The target was a nuclear transport factor 2 family protein from a Chloroflexota bacterium.

Target sequence: MPIDEQELIDLQNDWMDAWQRQDRARLEVILAPEFTLTSARTDQLVDRAEWLRLLDAVKAESFAYSEFRIDVFGDAAVVRSRLTQVATVGDQRWDATFALTDVWIRRHGRWQVVARHSSNPPSQAFTD

Starting nanobody, numbered sequentially along the chain: EVQLVESGGGLVQAGGSLRLSCVASGITKLSLLLAWYRQPPGNERDWVATIFLDGIKYADSVKGRFTVSRDNAKNTLYLQMNSLEPEDTATYYCWDSLNKIWGQGTLVTVSS

A model of the two together, with the target as the first chain:
């Protein structure tokens, strides 16, 4: 596996590990200042500050990535994956799988994520 | 200051339908984490449904009958209630989990 691809896989896991530990300082290193998120059911852009506020209401209990596909274009990369997460959201337990596309940019010798798109996998409903 | 105002409640016969709205003001866009709760007369507030990004989760008692949606252009959360039963009689509240704000509530009465 090329070095950049392994580094990006490690960063994907570091991101969710920091999210699970609620490590805001580490999340602010991994997330680019320009970070935005979109999803299949919202037509609004979620910015970095809004995404970080989710730490106040979401407690991730476990996660697992699978099906990594990584395309590196110099100092840009597109990472596709599946993420299964168990979390407490508000006062409810959520067990969900997401199909993810993440865009990373390398600046000043380090990768930061600049965008995430999240959707349901074609064969799985969210509402169960 | 962020405020949530529910509307669309009323009296409906069993088997009927209602659509509730929750309009958010004092913000430019809806919170990422919104929910519907209901309080039956003389009882505690019960969770109905949550919308979180593109995920929606429902209480077992309403699954298949109720549908949550959001319209970000109108800063509005909706609850479509179909096949209503007398047990659905309650004051319905919207809840913003991130800003920790309840709406004022809208009364739904389902008669047999």
């Amino acid at each position: 596996m090329p070095i950049d691809e392994q580094e990006l896989i490690d960063l994907q896991n570091d991101w969710m590990d920091a999210w699970q530990r609620q490590d805001r300082a580490r999340l602010e290193v991994i997330l680019a200042p320009e970070f935005t998120l979109t999803s299949a059911r919202t037509d609004q852009l979620v910015d970095r500050a809004e995404w970080l506020r989710l730490l106040d209401a979401v407690k991730a209990e476990s996660f697992a990535y699978s099906e990594f596909r990584i395309d590196v274009f110099g100092d840009a990369a597109v990472v596709r994956s599946r993420l299964t997460q168990v979390a407490t959201v508000g006062d409810q337990r959520w067990d969900a799988t997401f199909a993810l596309t993440d865009v990373w940019i390398r600046r000043h010798g380090r990768w930061q994520v600049v965008a995430r798109h999240s959707s349901n996998p074609p064969s799985q409903a969210f509402t169960d | 200051e962020v405020q949530l105002v529910e509307s669309g409640g009323g009296l409906v016969q069993a088997g009927g339908s209602l659509r509730l709205s929750c309009v958010a003001s004092g913000i430019t866009k809806l919170s990422l984490l919104l929910a519907w709760y209901r309080q039956p007369p003389g009882n505690e507030r019960d969770w109905v449904a949550t919308i979180f990004l593109d995920g929606i989760k429902y209480a077992d008692s309403v699954k298949g009958r109720f549908t949550v949606s959001r319209d970000n252009a109108k800063n509005t959360l909706y609850l479509q209630m179909n096949s209503l039963e007398p047990e659905d009689t309650a004051t319905y509240y919207c809840w913003d989990s991130l800003n920790k704000i309840w709406g004022q509530g809208t009364l739904v009465t389902v008669s047999s």

All structures and outcomes here are computed predictions, and none has been confirmed by experiment.

In the presence of the nanobody mutations L32Q in CDR1 and D54E in CDR2, predicted binding to the target appeared diminished. Leu32 had rested against the target's Val46, Glu50 and Leu54, whereas the polar glutamine kept only Val46. The longer Glu54 reached the target's Phe98 and Ser118 but gave up the aspartate's hydrogen bond to the Ala40 backbone. Either loss could have been responsible, and the starting design was kept.

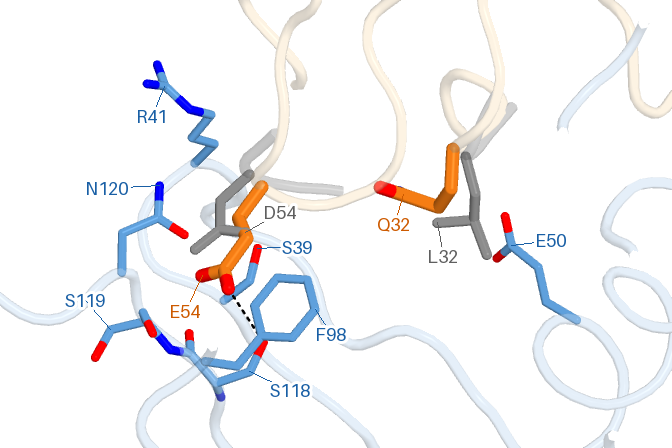
L32Q and D54E near target Ser39, Arg41, Glu50, Phe98 and Ser118, with old side chains in gray, new ones in orange and target residues in blue. Dashes in these pictures mark polar contacts in a single prediction; the description keeps to bonds found in a majority of the models.

F52G in CDR2 and K100R in CDR3 were evaluated next, and the variant was predicted to bind about as tightly as the starting design, which stayed in place. Phe52 had covered a hydrophobic patch formed by the target's Leu54, Val58, Val89 and Trp94, while glycine only grazed Trp94. Lys100 had brushed the target's Asp56, and arginine found no lasting partner. The contacts do not explain why removing the ring cost so little.

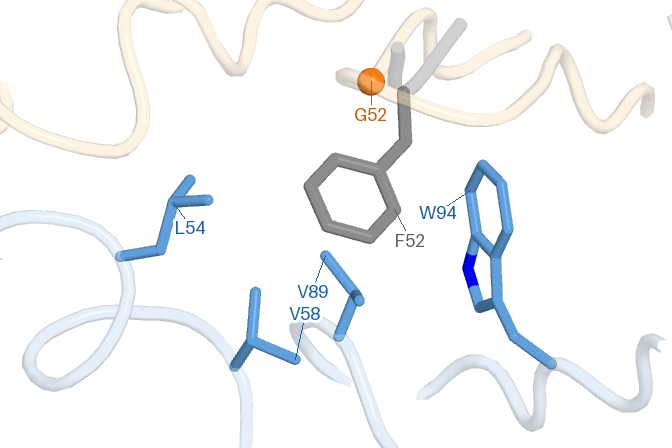
F52G beside target Leu54, Val58, Val89 and Trp94.

The model suggested that I56T in CDR2 with N99L in CDR3 hindered recognition of the target, so neither was kept. Ile56 had leaned on the target's Arg41, which threonine hardly reached. Leucine could not replace Asn99's hydrogen bond to the target's Arg53, and the neighboring bond from the binder's Leu98 backbone to Arg53 also disappeared. A looser hold on this helical arginine was a plausible cause.

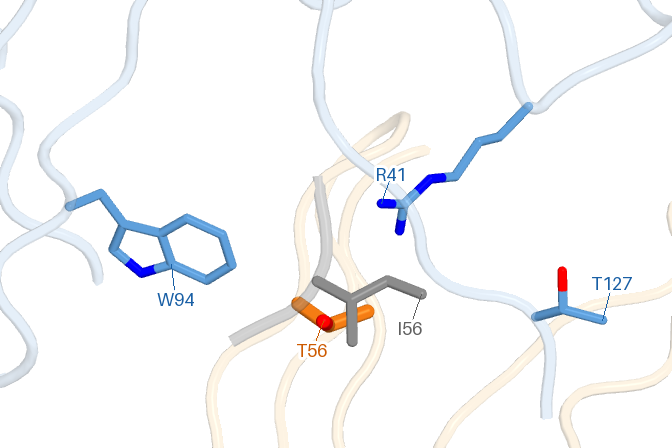
I56T near target Arg41 and Trp94.

With G55M in CDR2, predicted binding appeared enhanced, and this variant became the best design so far. Gly55 had only skimmed the target's Arg41, Trp94 and Phe126. Methionine settled against Trp94, Phe98 and Asn120, while the binder's Leu53 and Asp54 gained contact with the target's Thr42. The flexible, nonpolar side chain probably filled space beside the aromatic rings that glycine had left empty.

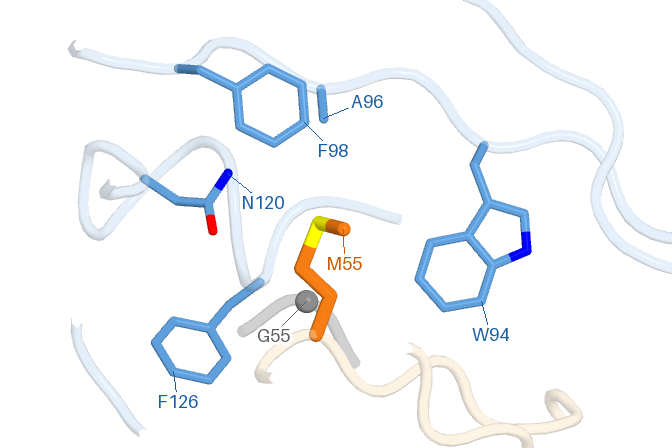
G55M among target Trp94, Ala96, Phe98, Asn120 and Phe126.

The next variant combined L30I in CDR1 with L53F in CDR2, and it was predicted to be a much looser binder than the best design so far. Ile30 preserved leucine's backbone hydrogen bond to the target's Gln44. Phe53, however, left the target's Ser39 and Thr42 for Leu37, Val46 and Leu54, and the adjacent binder residue Asp54 lost its hydrogen bonds to Ser39 and the Ala40 backbone. The ring may have gained hydrophobic contact at the expense of the surrounding fit. Both mutations were dropped.

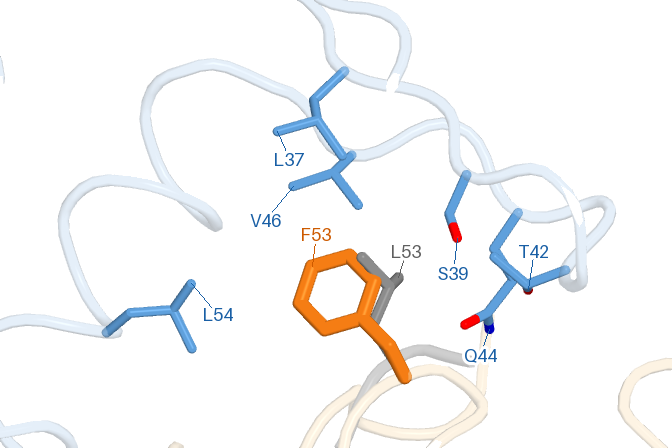
L53F among target Leu37, Ser39, Thr42, Val46 and Leu54.

According to the model, F52Y with N99M hindered recognition, and the pair was discarded. Tyr52 met the same target residues as phenylalanine, though it brought a hydroxyl to a nonpolar patch. Met99 lost the hydrogen bond to the target's Arg53, just as leucine had. Two unfavorable variants now shared that loss, suggesting that position 99 preferred a polar side chain, although neither had changed it alone.

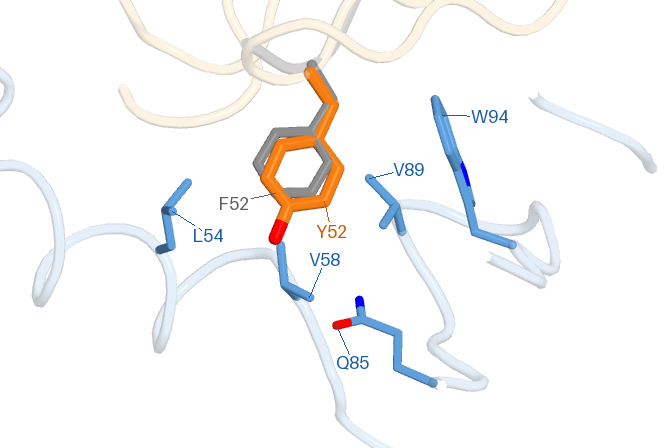
F52Y beside target Leu54, Val58, Val89 and Trp94.

In the presence of K57V in CDR2 and L98W in CDR3, modelled binding fell sharply. Val57 still touched the target's Trp94 but lacked lysine's hydrogen bond to the Arg93 backbone. Trp98 kept leucine's contacts with the target's Arg53 and Leu54, yet the binder's Leu32 slipped off Glu50 and its Leu53 left Ser39 and Thr42. The bulky indole may have shifted the fit, but its effect could not be separated from the valine's. Neither was retained.

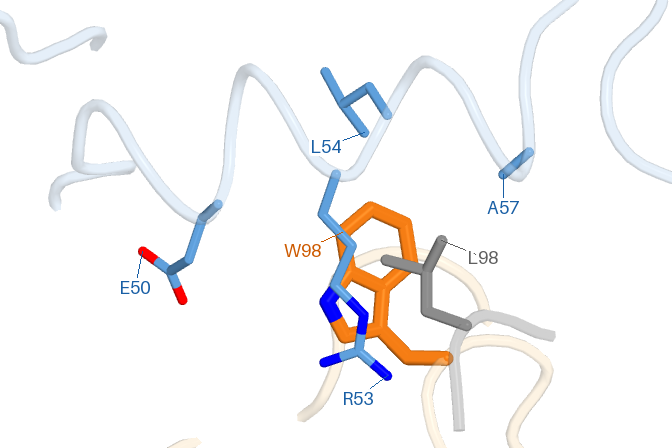
L98W against target Glu50, Arg53, Leu54 and Ala57.

When K29S in CDR1 and T50F in CDR2 were evaluated, the result was a far looser predicted binder, which was set aside. Lys29 had formed a salt bridge with the target's Glu50 and a hydrogen bond to the Leu45 backbone. The short, neutral serine managed only a hydrogen bond to Glu50. Phe50 added the target's Val89 and Gln92 to threonine's contact with Trp94, so either this extra contact failed to offset the lost charge pair or the ring itself crowded the site.

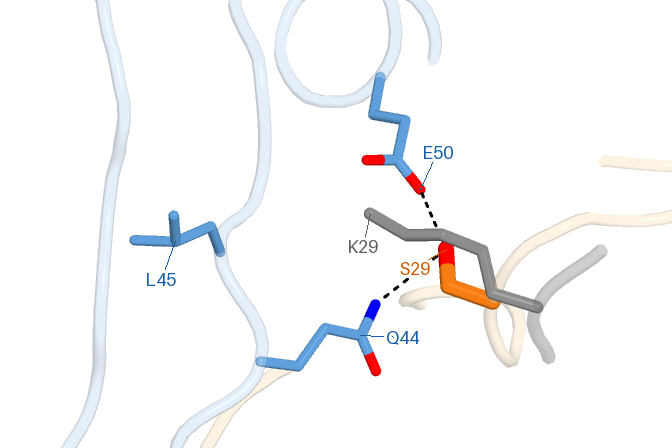
K29S near target Gln44, Leu45 and Glu50.

The model suggested that L33Y in CDR1 hindered recognition, and leucine was kept. Tyrosine maintained leucine's contact with the target's Val89, added Ala57 and formed a hydrogen bond to the Gly90 backbone. Meanwhile, the binder's Leu30, Leu32 and Leu53 lost interactions with the target's Gln44, Glu50 and Ser39, respectively. A larger side chain can look better locally while unsettling its neighbors, which seemed to have happened here.

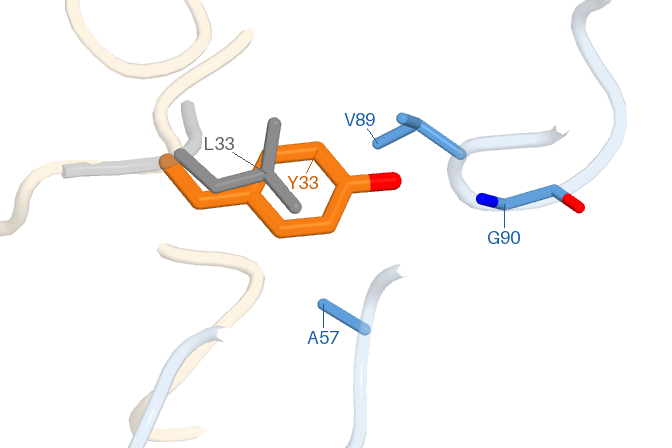
L33Y beside target Ala57, Val89 and Gly90.

With S31T in CDR1 and F52L, predicted binding appeared enhanced, making this the best design so far. Ser31 had no consistent partner, and threonine only brushed the target's Gln44 and Arg53. Leu52 held on to the target's Leu54 and Trp94 while releasing Val58 and Val89, and the binder's Lys57 gained contact with Gln92. Leucine may have fitted the patch more comfortably than a rigid ring, although the gain belonged to the pair.

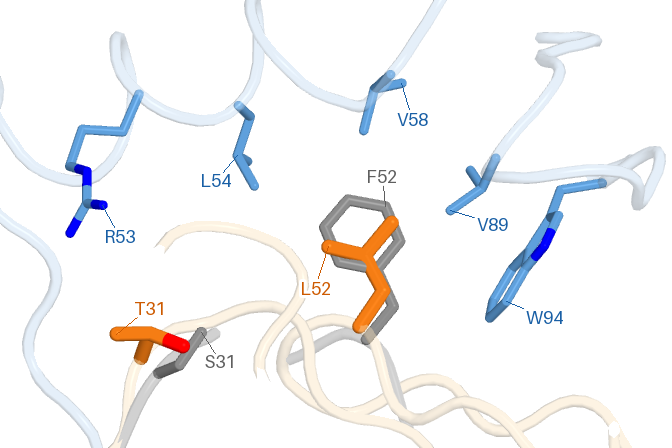
S31T and F52L near target Arg53, Leu54, Val58, Val89 and Trp94.

L33F and M55I were then evaluated together, giving a variant predicted to bind much more loosely than the best design so far. Like tyrosine, Phe33 reached the target's Ala57 as well as Val89. Ile55 added Ala96 to methionine's contacts with the target's Trp94 and Phe98, but the binder's Asp54 lost its hydrogen bonds to Ser39 and the Ala40 backbone. Either a ring at 33 or branching close to the backbone at 55 could have disturbed the fit, and both were dropped.

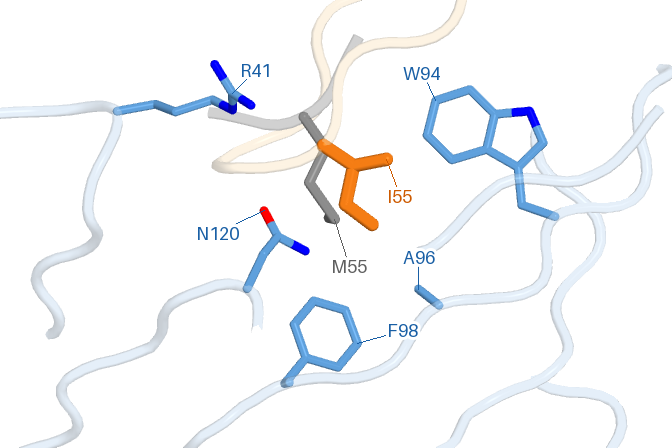
M55I among target Arg41, Trp94, Ala96, Phe98 and Asn120.

The model indicated that T50I with L52I hindered recognition, so neither was carried forward. Ile50 touched the target's Gln92 in addition to Trp94, but lacked threonine's hydroxyl. Ile52 stayed on Trp94 while trading the target's Leu54 for Val89. Since leucine and isoleucine are equal in size, any cost at position 52 probably came from shape.

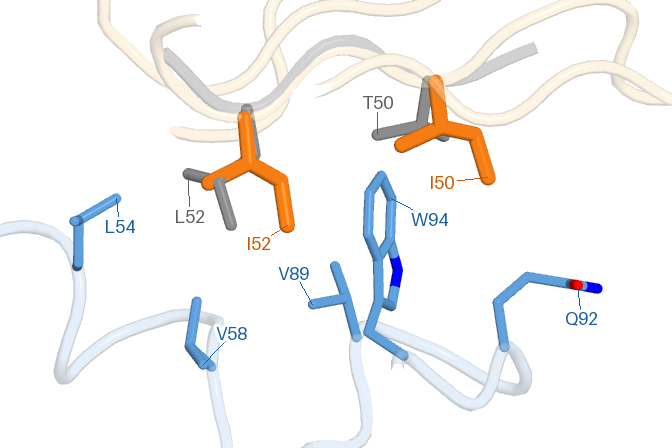
T50I and L52I near target Leu54, Val58, Val89, Gln92 and Trp94.

In the presence of I56V and K57L, predicted binding appeared essentially unaffected, and the best design so far stood. Val56, like isoleucine, only skimmed the target's Trp94. Leu57 lost the hydrogen bond to the target's Arg93 backbone but preserved lysine's contacts with Gln92 and Trp94. The nonpolar stretch of the lysine may therefore have mattered more than its charged tip.

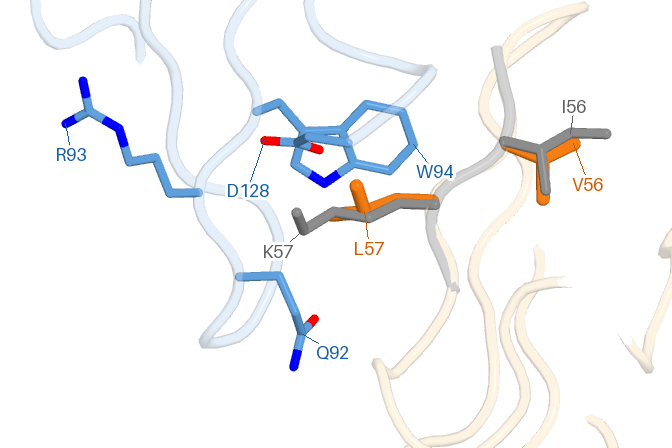
I56V and K57L near target Gln92, Arg93 and Trp94.

T31V was next evaluated with L53F, yielding a looser predicted binder that was not kept. Valine lost threonine's faint contacts with the target's Gln44 and Arg53. Phe53 again turned from the target's Ser39 and Thr42 toward Leu37, Val46 and Leu54, and the binder's Leu52 lost its hold on that same Leu54. Seeing this shift with a different partner mutation strengthened the inference that a ring fitted poorly at 53.

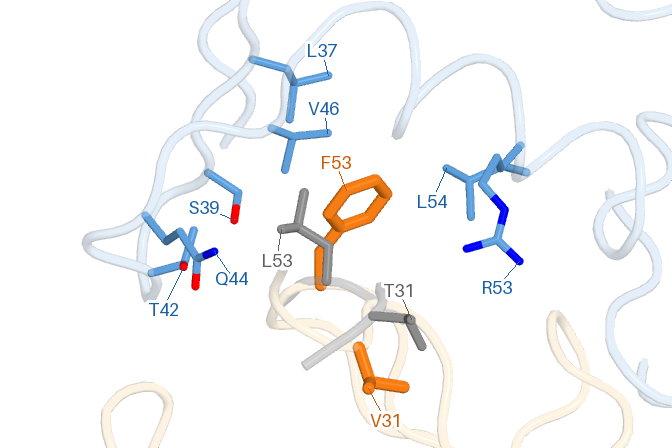
T31V and L53F near target Leu37, Ser39, Thr42, Val46, Arg53 and Leu54.

The model suggested that T31R with L33V had little effect on recognition, and the pair was not adopted. Arg31 placed a positive charge near the target's Arg53, normally an unfavorable arrangement, while Val33 touched the target's Ala57 in place of Val89. The contacts offered no clear reason for this tolerance, though a small aliphatic residue at 33 seemed easier to accommodate than either aromatic.

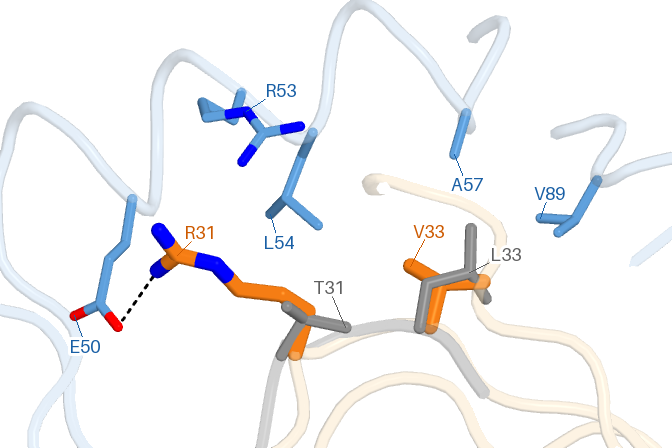
T31R and L33V near target Glu50, Arg53, Ala57 and Val89.

With L53I and the CDR3 mutation S97Y, predicted binding appeared enhanced, and the variant became the best design so far. Leu53 had lain against the target's Ser39, Thr42 and Gln44, whereas isoleucine sat only lightly in this region. Ser97 had lacked a regular partner, but tyrosine laid its ring on the target's Val89 and formed a hydrogen bond to Gln92. The binder's Thr50 also bonded to Gln92, and its Leu52 reached Val58. Tyrosine's mix of nonpolar and polar contact was the likelier source of the gain, though it was not tried alone.

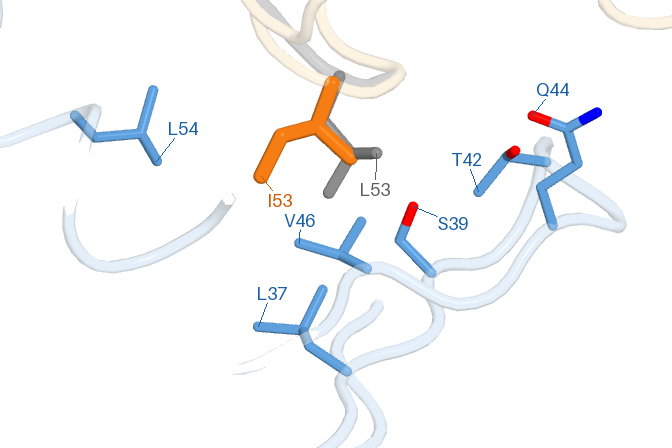
L53I among target Leu37, Ser39, Thr42, Gln44 and Leu54.

L52T was evaluated on its own, and the variant was predicted to bind more loosely, so leucine stayed. Threonine kept the target's Trp94 but lost Leu54 and Val58, and the binder's Asp54 lost its hydrogen bonds to Ser39 and the Ala40 backbone. Because the variant with glycine here had been tolerated, lost bulk was an incomplete explanation. Threonine and isoleucine both branch next to the backbone, which may have distorted CDR2.

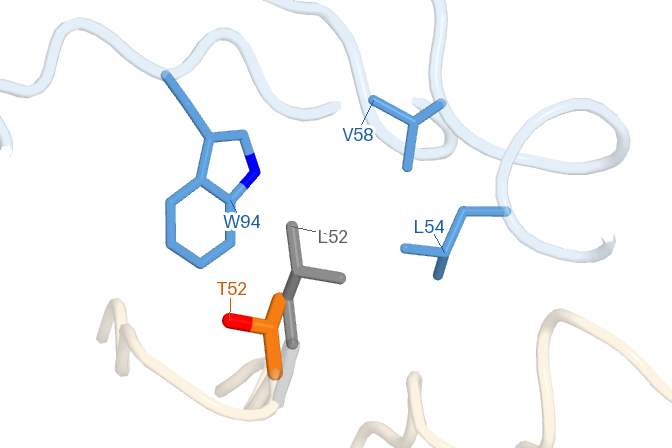
L52T beside target Leu54, Val58 and Trp94.

The model suggested that I56T alone left recognition about the same, and isoleucine was retained. Both side chains merely grazed the target's Trp94. This pointed to N99L as the costly half of the earlier pairing, with the caveat that Ile56 had then been in firmer contact with the target's Arg41.

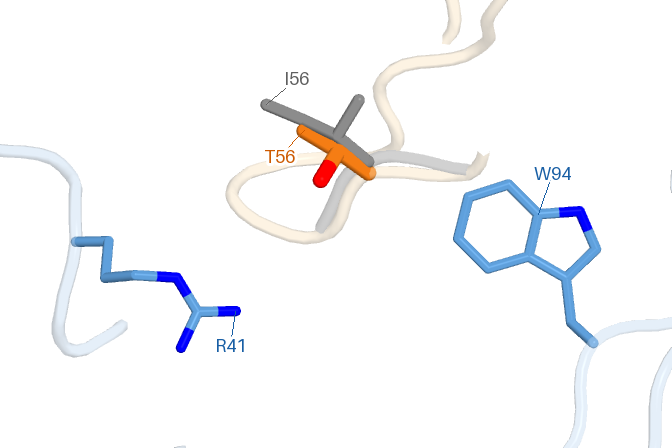
I56T near target Arg41 and Trp94.

The best design overall carried S31T, F52L, L53I, G55M and S97Y. It was predicted to bind far better than the starting nanobody, with a confidently modelled interface.

Final sequence: EVQLVESGGGLVQAGGSLRLSCVASGITKLTLLLAWYRQPPGNERDWVATILIDMIKYADSVKGRFTVSRDNAKNTLYLQMNSLEPEDTATYYCWDYLNKIWGQGTLVTVSS

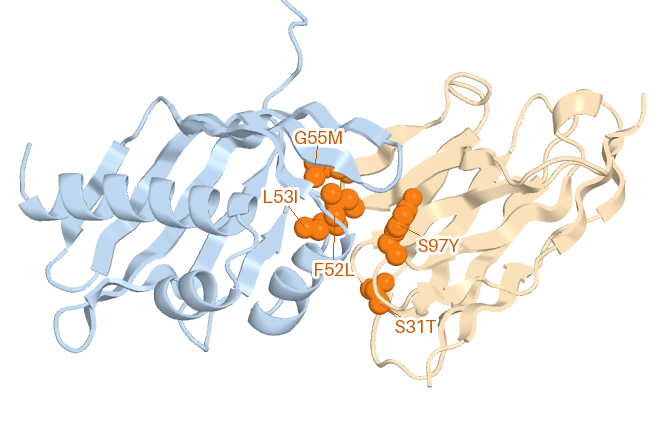
The final complex, with the target in pale blue, the binder in pale orange and side chains that differ from the start as orange spheres.

Taken together, the predictions favored a binder that covered the target's hydrophobic surface without crowding it. Methionine at binder position 55, lying against the target's Trp94 and Phe98, gave the only gain traced to a single mutation. Leucine at 52 spanned the target's Leu54, Val58 and Trp94, supported by leucines at 32, 33 and 98. Tyrosine at 97 and threonine at 50 suited the target's Gln92, with the tyrosine also covering Val89.

Around this core, the predictions favored keeping the binder's polar anchors: Lys29 for the target's Glu50, Asp54 for the stretch from Ser39 to Arg41, and Asn99 for Arg53. Binder positions 31 and 56 seemed more permissive, and 57 accepted leucine as well as lysine. The predictions disfavored aromatic rings at 33 and 53, threonine or isoleucine at 52, nonpolar residues at 99, and larger side chains at 50 and 98, although most of these were seen only in paired mutations. New contacts were generally worth having only when the neighboring ones survived.